The target is a DUF4253 domain-containing protein from Xanthomonadaceae.

Target sequence: MEVSKSRAALLREIFAQGFRTPDWRHKEPPPVVSAEMFFADNDDNECIAVNLDDHPGVDFFRSKLADIAAKPEVAAVLVNIYDLDPVIYGGWPYAENVHILTSAPEEIVQDWAAELHSDGAAEGWPYGEPRQHPQAVDGQRWWWLSWD

Starting binder sequence: KKLDKEKYAEEFKKALEKEGFSEDEIAEYLKDVEDFLDEVGDLMEKIKSPEEVKDVLKKILDLFIKNAKKFGKDDDVMEAFLNLMVKIAQEVLS

A model of the two together, with the target as the first chain:
């Protein structure tokens, strides 16, 4: 079994932030990392949106989120780290949500969510604000996407 | 289940030798790896039935997380430590 140096680097960042199992009842936010870091050399097709019928695979999410992150109106694209259990089985950390910092109007953000096969976008942070993230400046809002 | 601690310590040592680490560097990391292996061995000895395997694997992951900062200075060392944990998990599942 081969372990990617990109996976090791991702785990080091997660541990530097301090991983705890997310707890919606106690507003315990998970670590957040850039989509670029999460998807670098990531070959785990179940690392995100695992409940989708006809799952499009990890390369789809890597490509679409990179395209969104490259837009001039997008300041950041992050993923939360919900679960490390897959790592013990040779997989990658599991990302539950995508987070987008953008000045784009809601209509456009909902279009991105639809392209990603998400249930839709909502403003804010589902587990409360993580300990570290880029700060929004004038006109920017944090959005989160989920797959239920 | 009984953990072959000497096998896994030797595998970790060889992984770092392949990356060019000195004997002194490796010996320092091996002390921490051997402590990890002792704790994992204790957890594995507690497995009395198949339904306990999932809980033990989760505790092994928790130990890995707890100890990972000791190895986080270098990607090659973290990779070697991660690979060690995954191989142990495969043995527990087998």
């Amino acid at each position: 079994m081969e372990v990617s140096k990109s996976r090791a680097a991702l785990l080091r960042e997660i541990f530097a932030q301090g991983f705890r199992t997310p707890d919606w009842r106690h507003k315990e936010p998970p670590p957040v990392v850039s989509a670029e870091m999460f998807f670098a050399d990531n070959d785990d097709n179940e690392c995100i949106a695992v409940n989708l019928d006809d799952h499009p695979g990890v390369d789809f999410f890597r490509s679409k989120l990179a395209d969104i992150a490259a837009k001039p109106e997008v300041a950041a694209v992050l993923v939360n780290i919900y679960d490390l259990d897959p790592v013990i089985y040779g997989g990658w950390p599991y990302a539950e949500n995508v987070h987008i910092l953008t000045s784009a109007p809601e209509e456009i953000v909902q279009d991105w969510a639809a392209e990603l096969h998400s249930d839709g976008a909502a403003e804010g942070w589902p587990y409360g604000e993580p300990r570290q993230h880029p700060q929004a400046v004038d006109g920017q809002r944090w959005w989160w996407l989920s797959w239920d | 289940k009984k953990l072959d601690k000497e096998k896994y310590a030797e595998e970790f040592k060889k992984a770092l030798e392949k990356e060019g680490f000195s004997e002194d560097e490796i010996a320092e990391y091996l002390k921490d790896v051997e402590d990890f292996l002792d704790e994992v061995g204790d957890l594995m000895e507690k497995i009395k039935s198949p339904e306990e395997v999932k809980d033990v694997l989760k505790k092994i992951l928790d130990l890995f997380i707890k100890n990972a900062k000791k190895f986080g200075k270098d990607d090659d060392v973290m990779e070697a430590f991660l690979n060690l944990m995954v191989k142990i998990a495969q043995e527990v599942l087998s």

All structures and binding outcomes described here come from computation, not from measurement.

## Variant 1: A68I, K69V, D75W

In the binder's third helix, Ala68 rests against the target's Phe15, while Lys69 has no lasting partner. Asp75, in the fourth helix, forms a salt bridge with target Arg12. Together, A68I, K69V and D75W are predicted to destabilize the complex severely. No reliable binding arrangement emerges, so added bulk and the lost charge pair are only suspects.

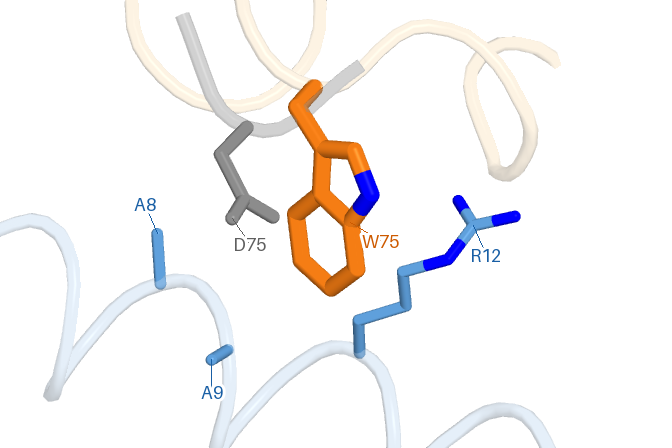
D75W beside target Ala8, Ala9 and Arg12, with the old side chain gray, the new one orange and target residues blue. Each close-up shows one of several predicted models, with close polar atoms joined by dashes; a bond that most other predictions lack is treated as absent in the text.

## Variant 2: E79T

E79T shortens a fourth-helix glutamate that lies against target Val3. The edit is predicted to impair binding. Threonine only grazes target Val3, Lys5 and Ala8, probably lacking the reach to engage them well.

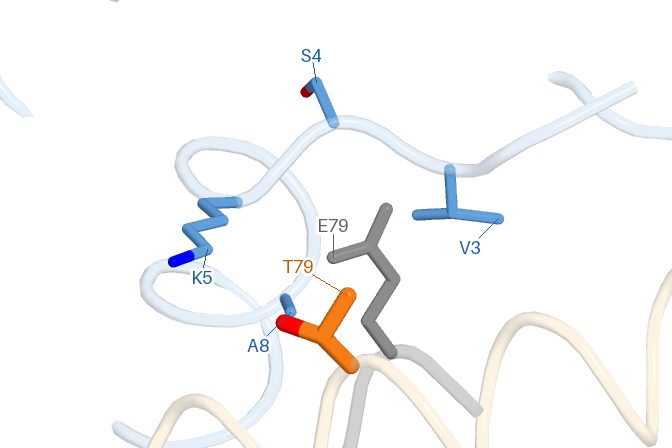
E79T near target Val3, Ser4, Lys5 and Ala8.

## Variant 3: E39D, I60L, V86I

Binder Glu39, in the second helix, makes no regular target contact; Ile60 meets target Ile88, and Val86 meets target Gly90. The three conservative edits are predicted to stabilize the complex, and this variant becomes the current lead. Leu60 and Ile86 keep the same partners, and Asp39 still has none. A closer hydrophobic fit is plausible, though no single edit can be credited.

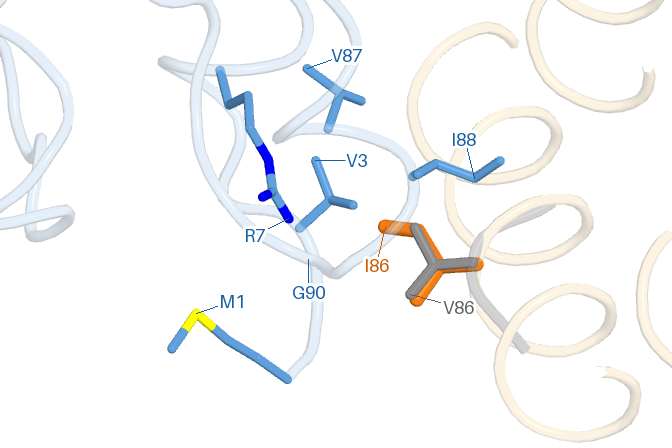
V86I near target Val87, Ile88 and Gly90.

## Variant 4: L60Y, K73E, N83T

In the current lead, Leu60 contacts target Ile88, loop residue Lys73 makes a backbone hydrogen bond to target Arg12, and Asn83 has no consistent partner. Combining L60Y, K73E and N83T is predicted to be very harmful. The backbone bond survives and Thr83 brushes target Val3, but Tyr60 scarcely reaches Ile88, which binder Leu57 also loses. The aromatic ring may fit poorly there.

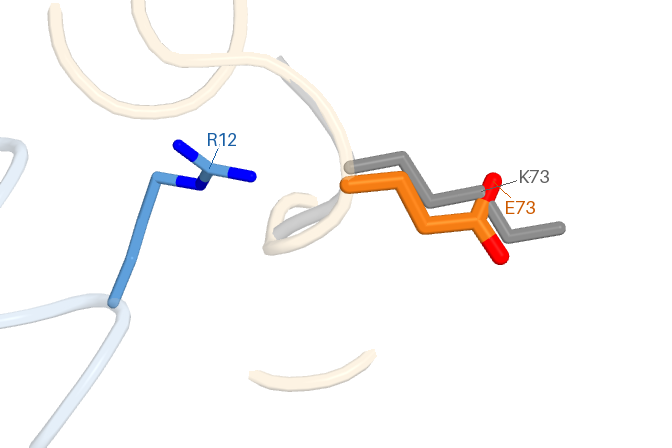
K73E beside target Arg12.

## Variant 5: L82A

L82A trims a fourth-helix leucine that touches target Arg7 and Leu11. Predicted binding is essentially unchanged, and the current lead stays. Alanine contacts target Val3 instead, suggesting that a large side chain is dispensable here.

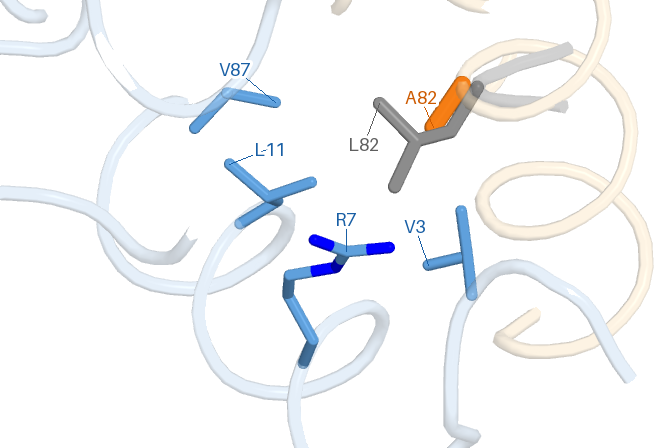
L82A among target Val3, Arg7, Leu11 and Val87.

## Variant 6: L57K, A68L, G72Q

Binder Leu57 lies against target Ile88 and Tyr89, Ala68 against target Phe15, and Gly72 bonds through its backbone to target Arg12. This set of edits is predicted to impair binding sharply. Lys57 retains only Tyr89, while Leu68 and Gln72 keep their partners. Binder Phe64 shifts from Phe15 to Ile88, and the salt bridge from binder Lys58 to target Asp85 disappears. Crowding by Leu68 or the new charge at 57 could be displacing the third helix.

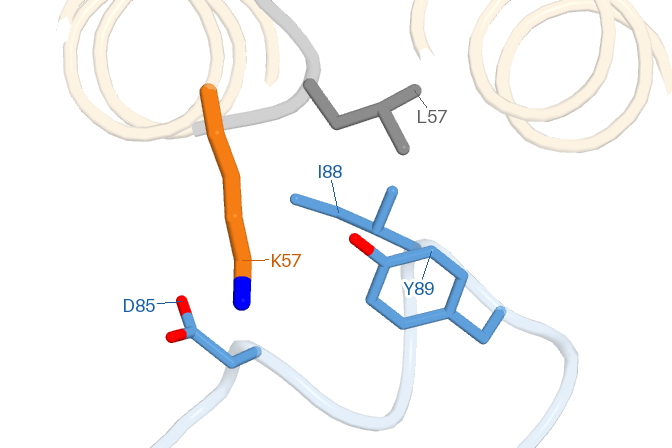
L57K near target Asp85, Ile88 and Tyr89.

## Variant 7: L61R

L61R places a charge in the third helix, where leucine nestles against target Leu84 and Asp85. The edit is predicted to destabilize the complex greatly. Arginine pairs with Asp85 and touches target Ile88, but binder Lys58 loses its bridge, and binder Leu57 and Leu60 lose Ile88. One salt bridge thus replaces another, apparently at the cost of hydrophobic packing.

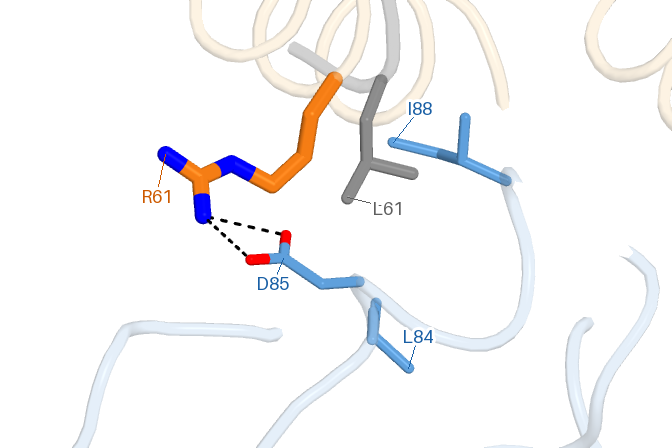
L61R beside target Leu84, Asp85 and Ile88.

## Variant 8: D75M

Binder Asp75 touches target Ala9 and pairs with target Arg12. For D75M, the prediction is a large impairment of binding. Methionine contacts target Ala8, Ala9 and Arg12 without a salt bridge, and binder Ile65 loses target Leu84. The missing charge may contribute, as may a long side chain wedging the partners out of alignment.

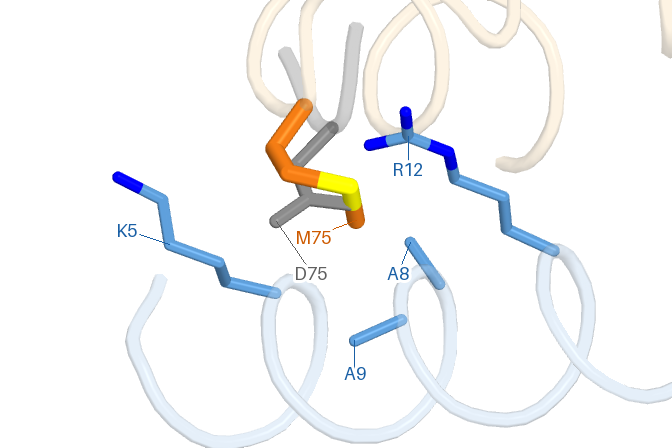
D75M near target Lys5, Ala8, Ala9 and Arg12.

## Variant 9: D62E, G72S, D75V

Binder Asp62 touches target Thr21, while Gly72 and Asp75 engage target Arg12 through the backbone and a salt bridge, respectively. Jointly, D62E, G72S and D75V are predicted to be harmless, and the current lead stands. Glu62 leaves Thr21, Ser72 preserves the backbone bond, and Val75 settles against target Ala8 and Ala9. In this company the salt bridge is expendable, hinting that compactness matters more than charge at 75.

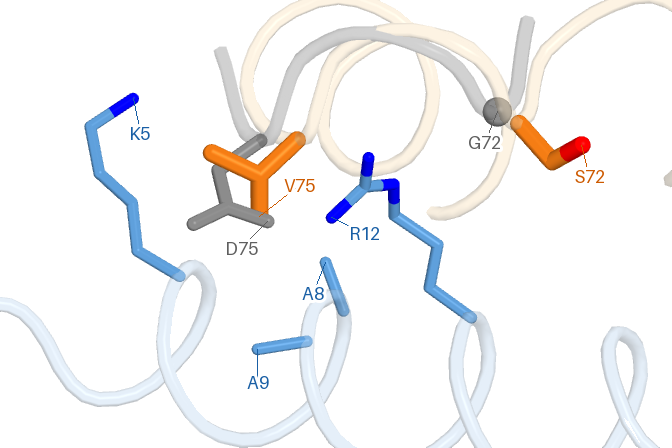
D75V and G72S near target Ala8, Ala9 and Arg12.

## Variant 10: K58E

K58E reverses the charge of the binder lysine paired with target Asp85. A strong destabilization of the complex is predicted. Glutamate finds no stable partner, probably because the neighboring aspartate repels it.

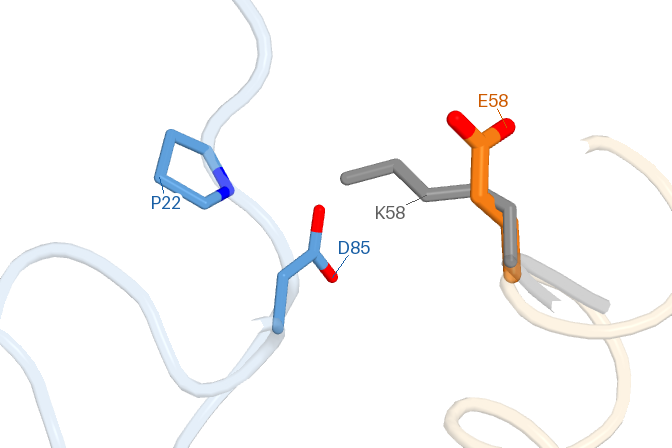
K58E near target Pro22 and Asp85.

## Variant 11: K58M

K58M makes the same partner of target Asp85 uncharged. This edit is predicted to be harmless, though it does not displace the current lead. Methionine lies alongside Asp85, so the trouble with glutamate was likely repulsion more than the missing bridge.

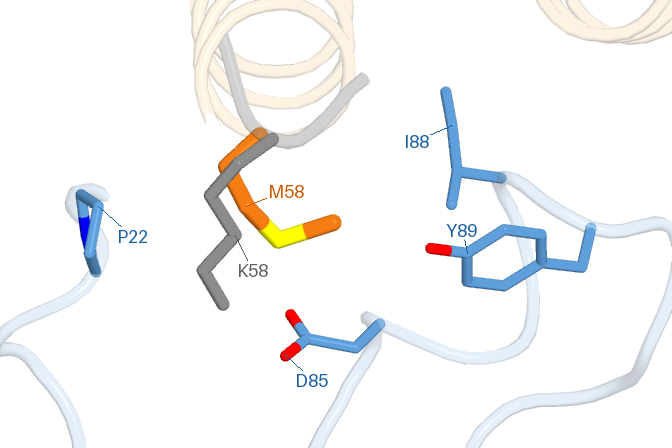
K58M near target Pro22, Asp85, Ile88 and Tyr89.

## Variant 12: A68G

A68G removes the binder methyl group that touches target Phe15. The edit is predicted to improve binding, and it is carried forward in the current lead. Glycine hardly contacts the ring, but binder Lys69 now rests against it. Although glycine usually weakens a helix, the freed space may allow a closer approach, consistent with the poor predictions for variants carrying isoleucine or leucine here.

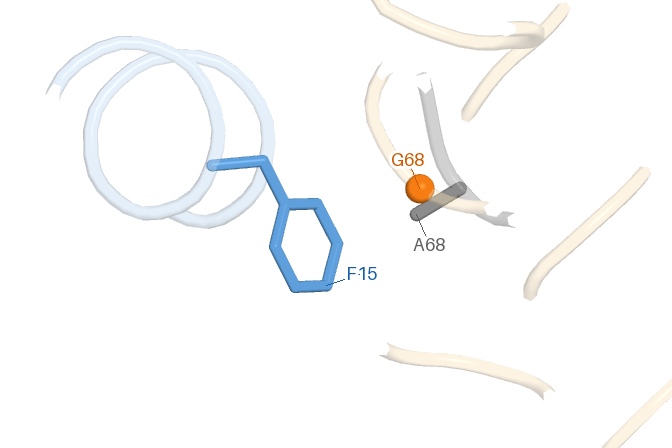
A68G beside target Phe15.

## Variant 13: M78S

Binder Met78, in the fourth helix, spans target Ala8, Leu11, Arg12 and Phe15. Replacing it with serine is predicted to be highly harmful. Ser78 only skims Ala8 and Arg12, and binder Lys73 loses its backbone bond to Arg12. A small polar side chain presumably leaves this largely hydrophobic hollow unfilled.

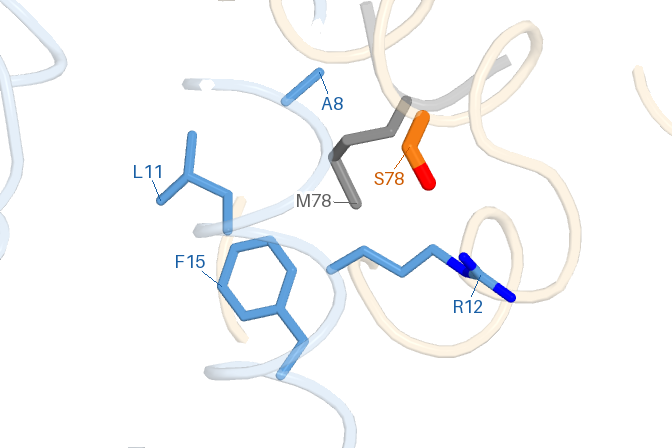
M78S among target Ala8, Leu11, Arg12 and Phe15.

## Variant 14: E79Q

In the current lead, Glu79 contacts target Val3 and forms a salt bridge with target Lys5. E79Q, which keeps the length but removes the charge, is predicted to impair binding. Glutamine touches both residues and hydrogen-bonds to the Val3 backbone, yet the bridge is gone and binder Lys69 leaves target Phe15. Taken with the threonine result, this suggests that negative charge is useful here.

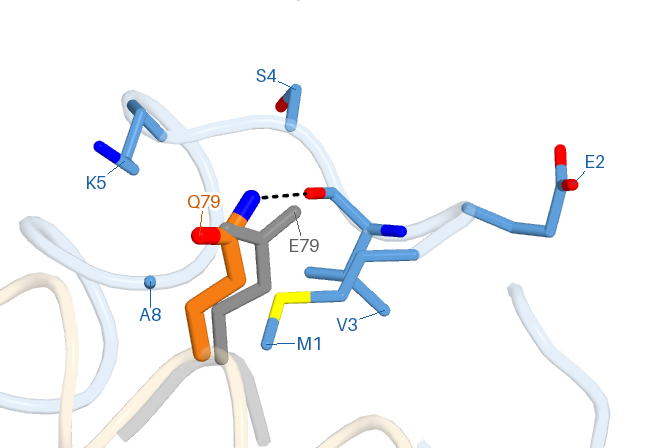
E79Q near target Val3, Ser4, Lys5 and Ala8.

## Variant 15: K58R, I65V, A89M

Binder Lys58 pairs with target Asp85, Ile65 contacts target Phe15, Phe19 and Leu84, and Ala89 faces target Ile88. The combined edits are predicted to destabilize the complex markedly. Arg58 keeps the bridge, but Val65 no longer reaches Leu84. Met89 still meets Ile88, while binder Leu60 loses that residue and binder Met85 loses target Val87. A gap at 65, crowding at 89, or both could be responsible.

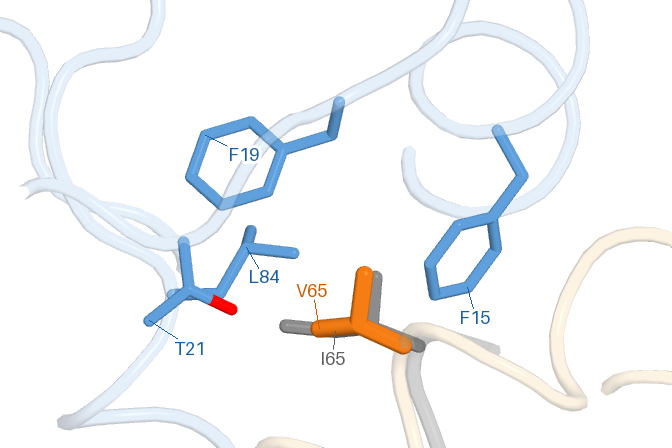
I65V among target Phe15, Phe19, Thr21 and Leu84.

## Variant 16: L57W, L60F, D74E

Binder Leu57 touches target Tyr89, Leu60 touches target Ile88, and loop residue Asp74 grazes target Arg12. With L57W, L60F and D74E, binding is predicted to be greatly impaired. Both new rings contact Ile88, Trp57 keeps Tyr89, and Glu74 remains peripheral. However, binder Lys58, Ile65 and Lys69 lose target Asp85, Leu84 and Phe15, respectively, as though the rings pushed the third helix aside.

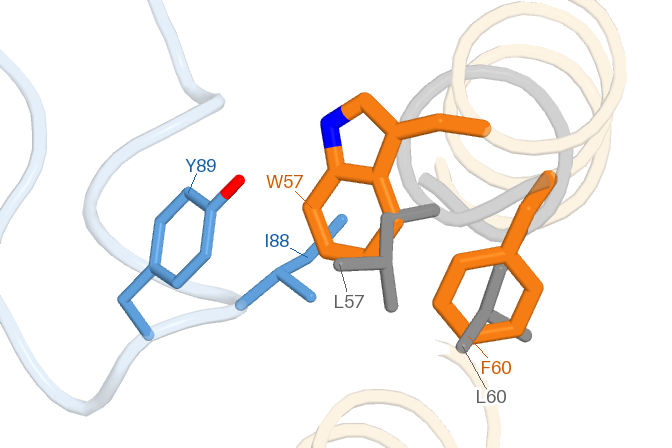
L57W and L60F beside target Ile88 and Tyr89.

## Variant 17: L61K

L61K puts lysine in place of the binder leucine that contacts target Leu84 and Asp85. The edit is predicted to be harmful. Lysine bridges to target Asp83 and Asp85, but gives up Leu84, and binder Lys58 and Ile65 lose target Asp85 and Phe15, respectively. As with arginine, new charge pairing seems a poor exchange for leucine's fit.

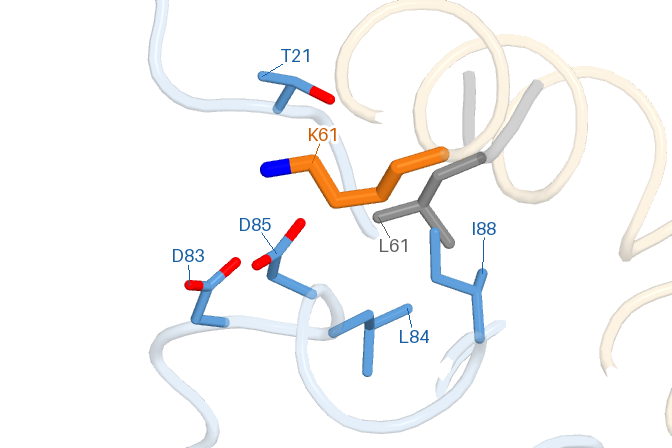
L61K near target Asp83, Leu84, Asp85 and Ile88.

## Variant 18: F64Y

F64Y adds a hydroxyl to the third-helix ring that lies against target Phe15. This is predicted to destabilize the complex substantially. Tyrosine keeps that contact, although binder Lys69 loses Phe15 and binder Leu60 loses target Ile88. The contacts do not settle the cause, but burying a hydroxyl in tight, nonpolar surroundings could be costly.

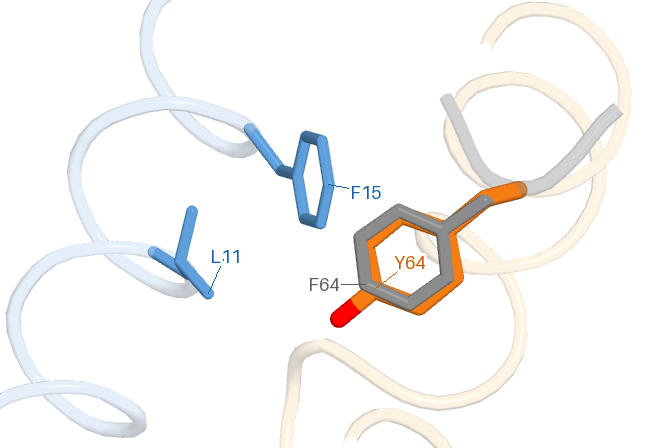
F64Y beside target Leu11 and Phe15.

## The final design and the target's preferences

The best design is variant 12, carrying E39D, I60L, A68G and V86I. It is predicted to bind much better than the starting binder, with a confidently modelled interface.

Final binder sequence: KKLDKEKYAEEFKKALEKEGFSEDEIAEYLKDVEDFLDDVGDLMEKIKSPEEVKDVLKKLLDLFIKNGKKFGKDDDVMEAFLNLMIKIAQEVLS

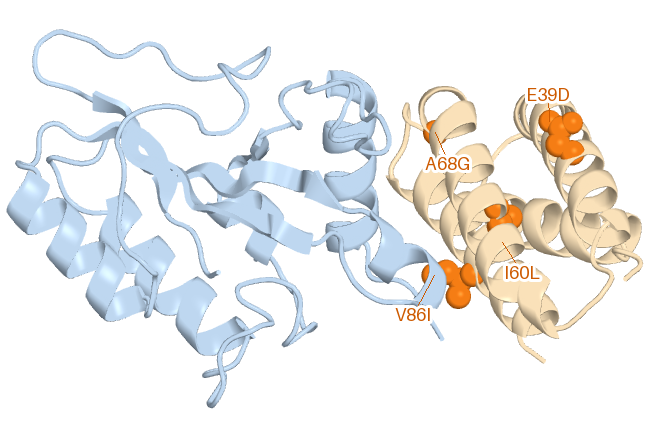
The final complex, with the target pale blue, the binder pale orange and side chains that differ from the start as orange spheres.

The predictions favor a closely fitted hydrophobic face built from the binder's third and fourth helices. Around target Phe15, they favor methionine at binder position 78, phenylalanine at 64 and the extra room of glycine at 68. Toward target Leu84, Ile88 and Tyr89, they favor leucine at 61 and, on the less certain evidence of combined edits, aliphatic residues at 57, 60 and 65 and a small one at 89.

Among the binder's polar positions, glutamate is preferred at 79, near target Lys5. Position 58 accepts lysine or methionine beside target Asp85, and 75 appears to need a compact residue, either aspartate or, in the one combination tried, valine. Position 82 tolerates alanine.

The predictions argue against negative charge at binder position 58, positive charge at 61, a hydroxyl on the ring at 64, a small polar residue at 78 and a long side chain at 75. More tentatively, they also disfavor aromatic rings at 57 and 60 and added bulk at 68.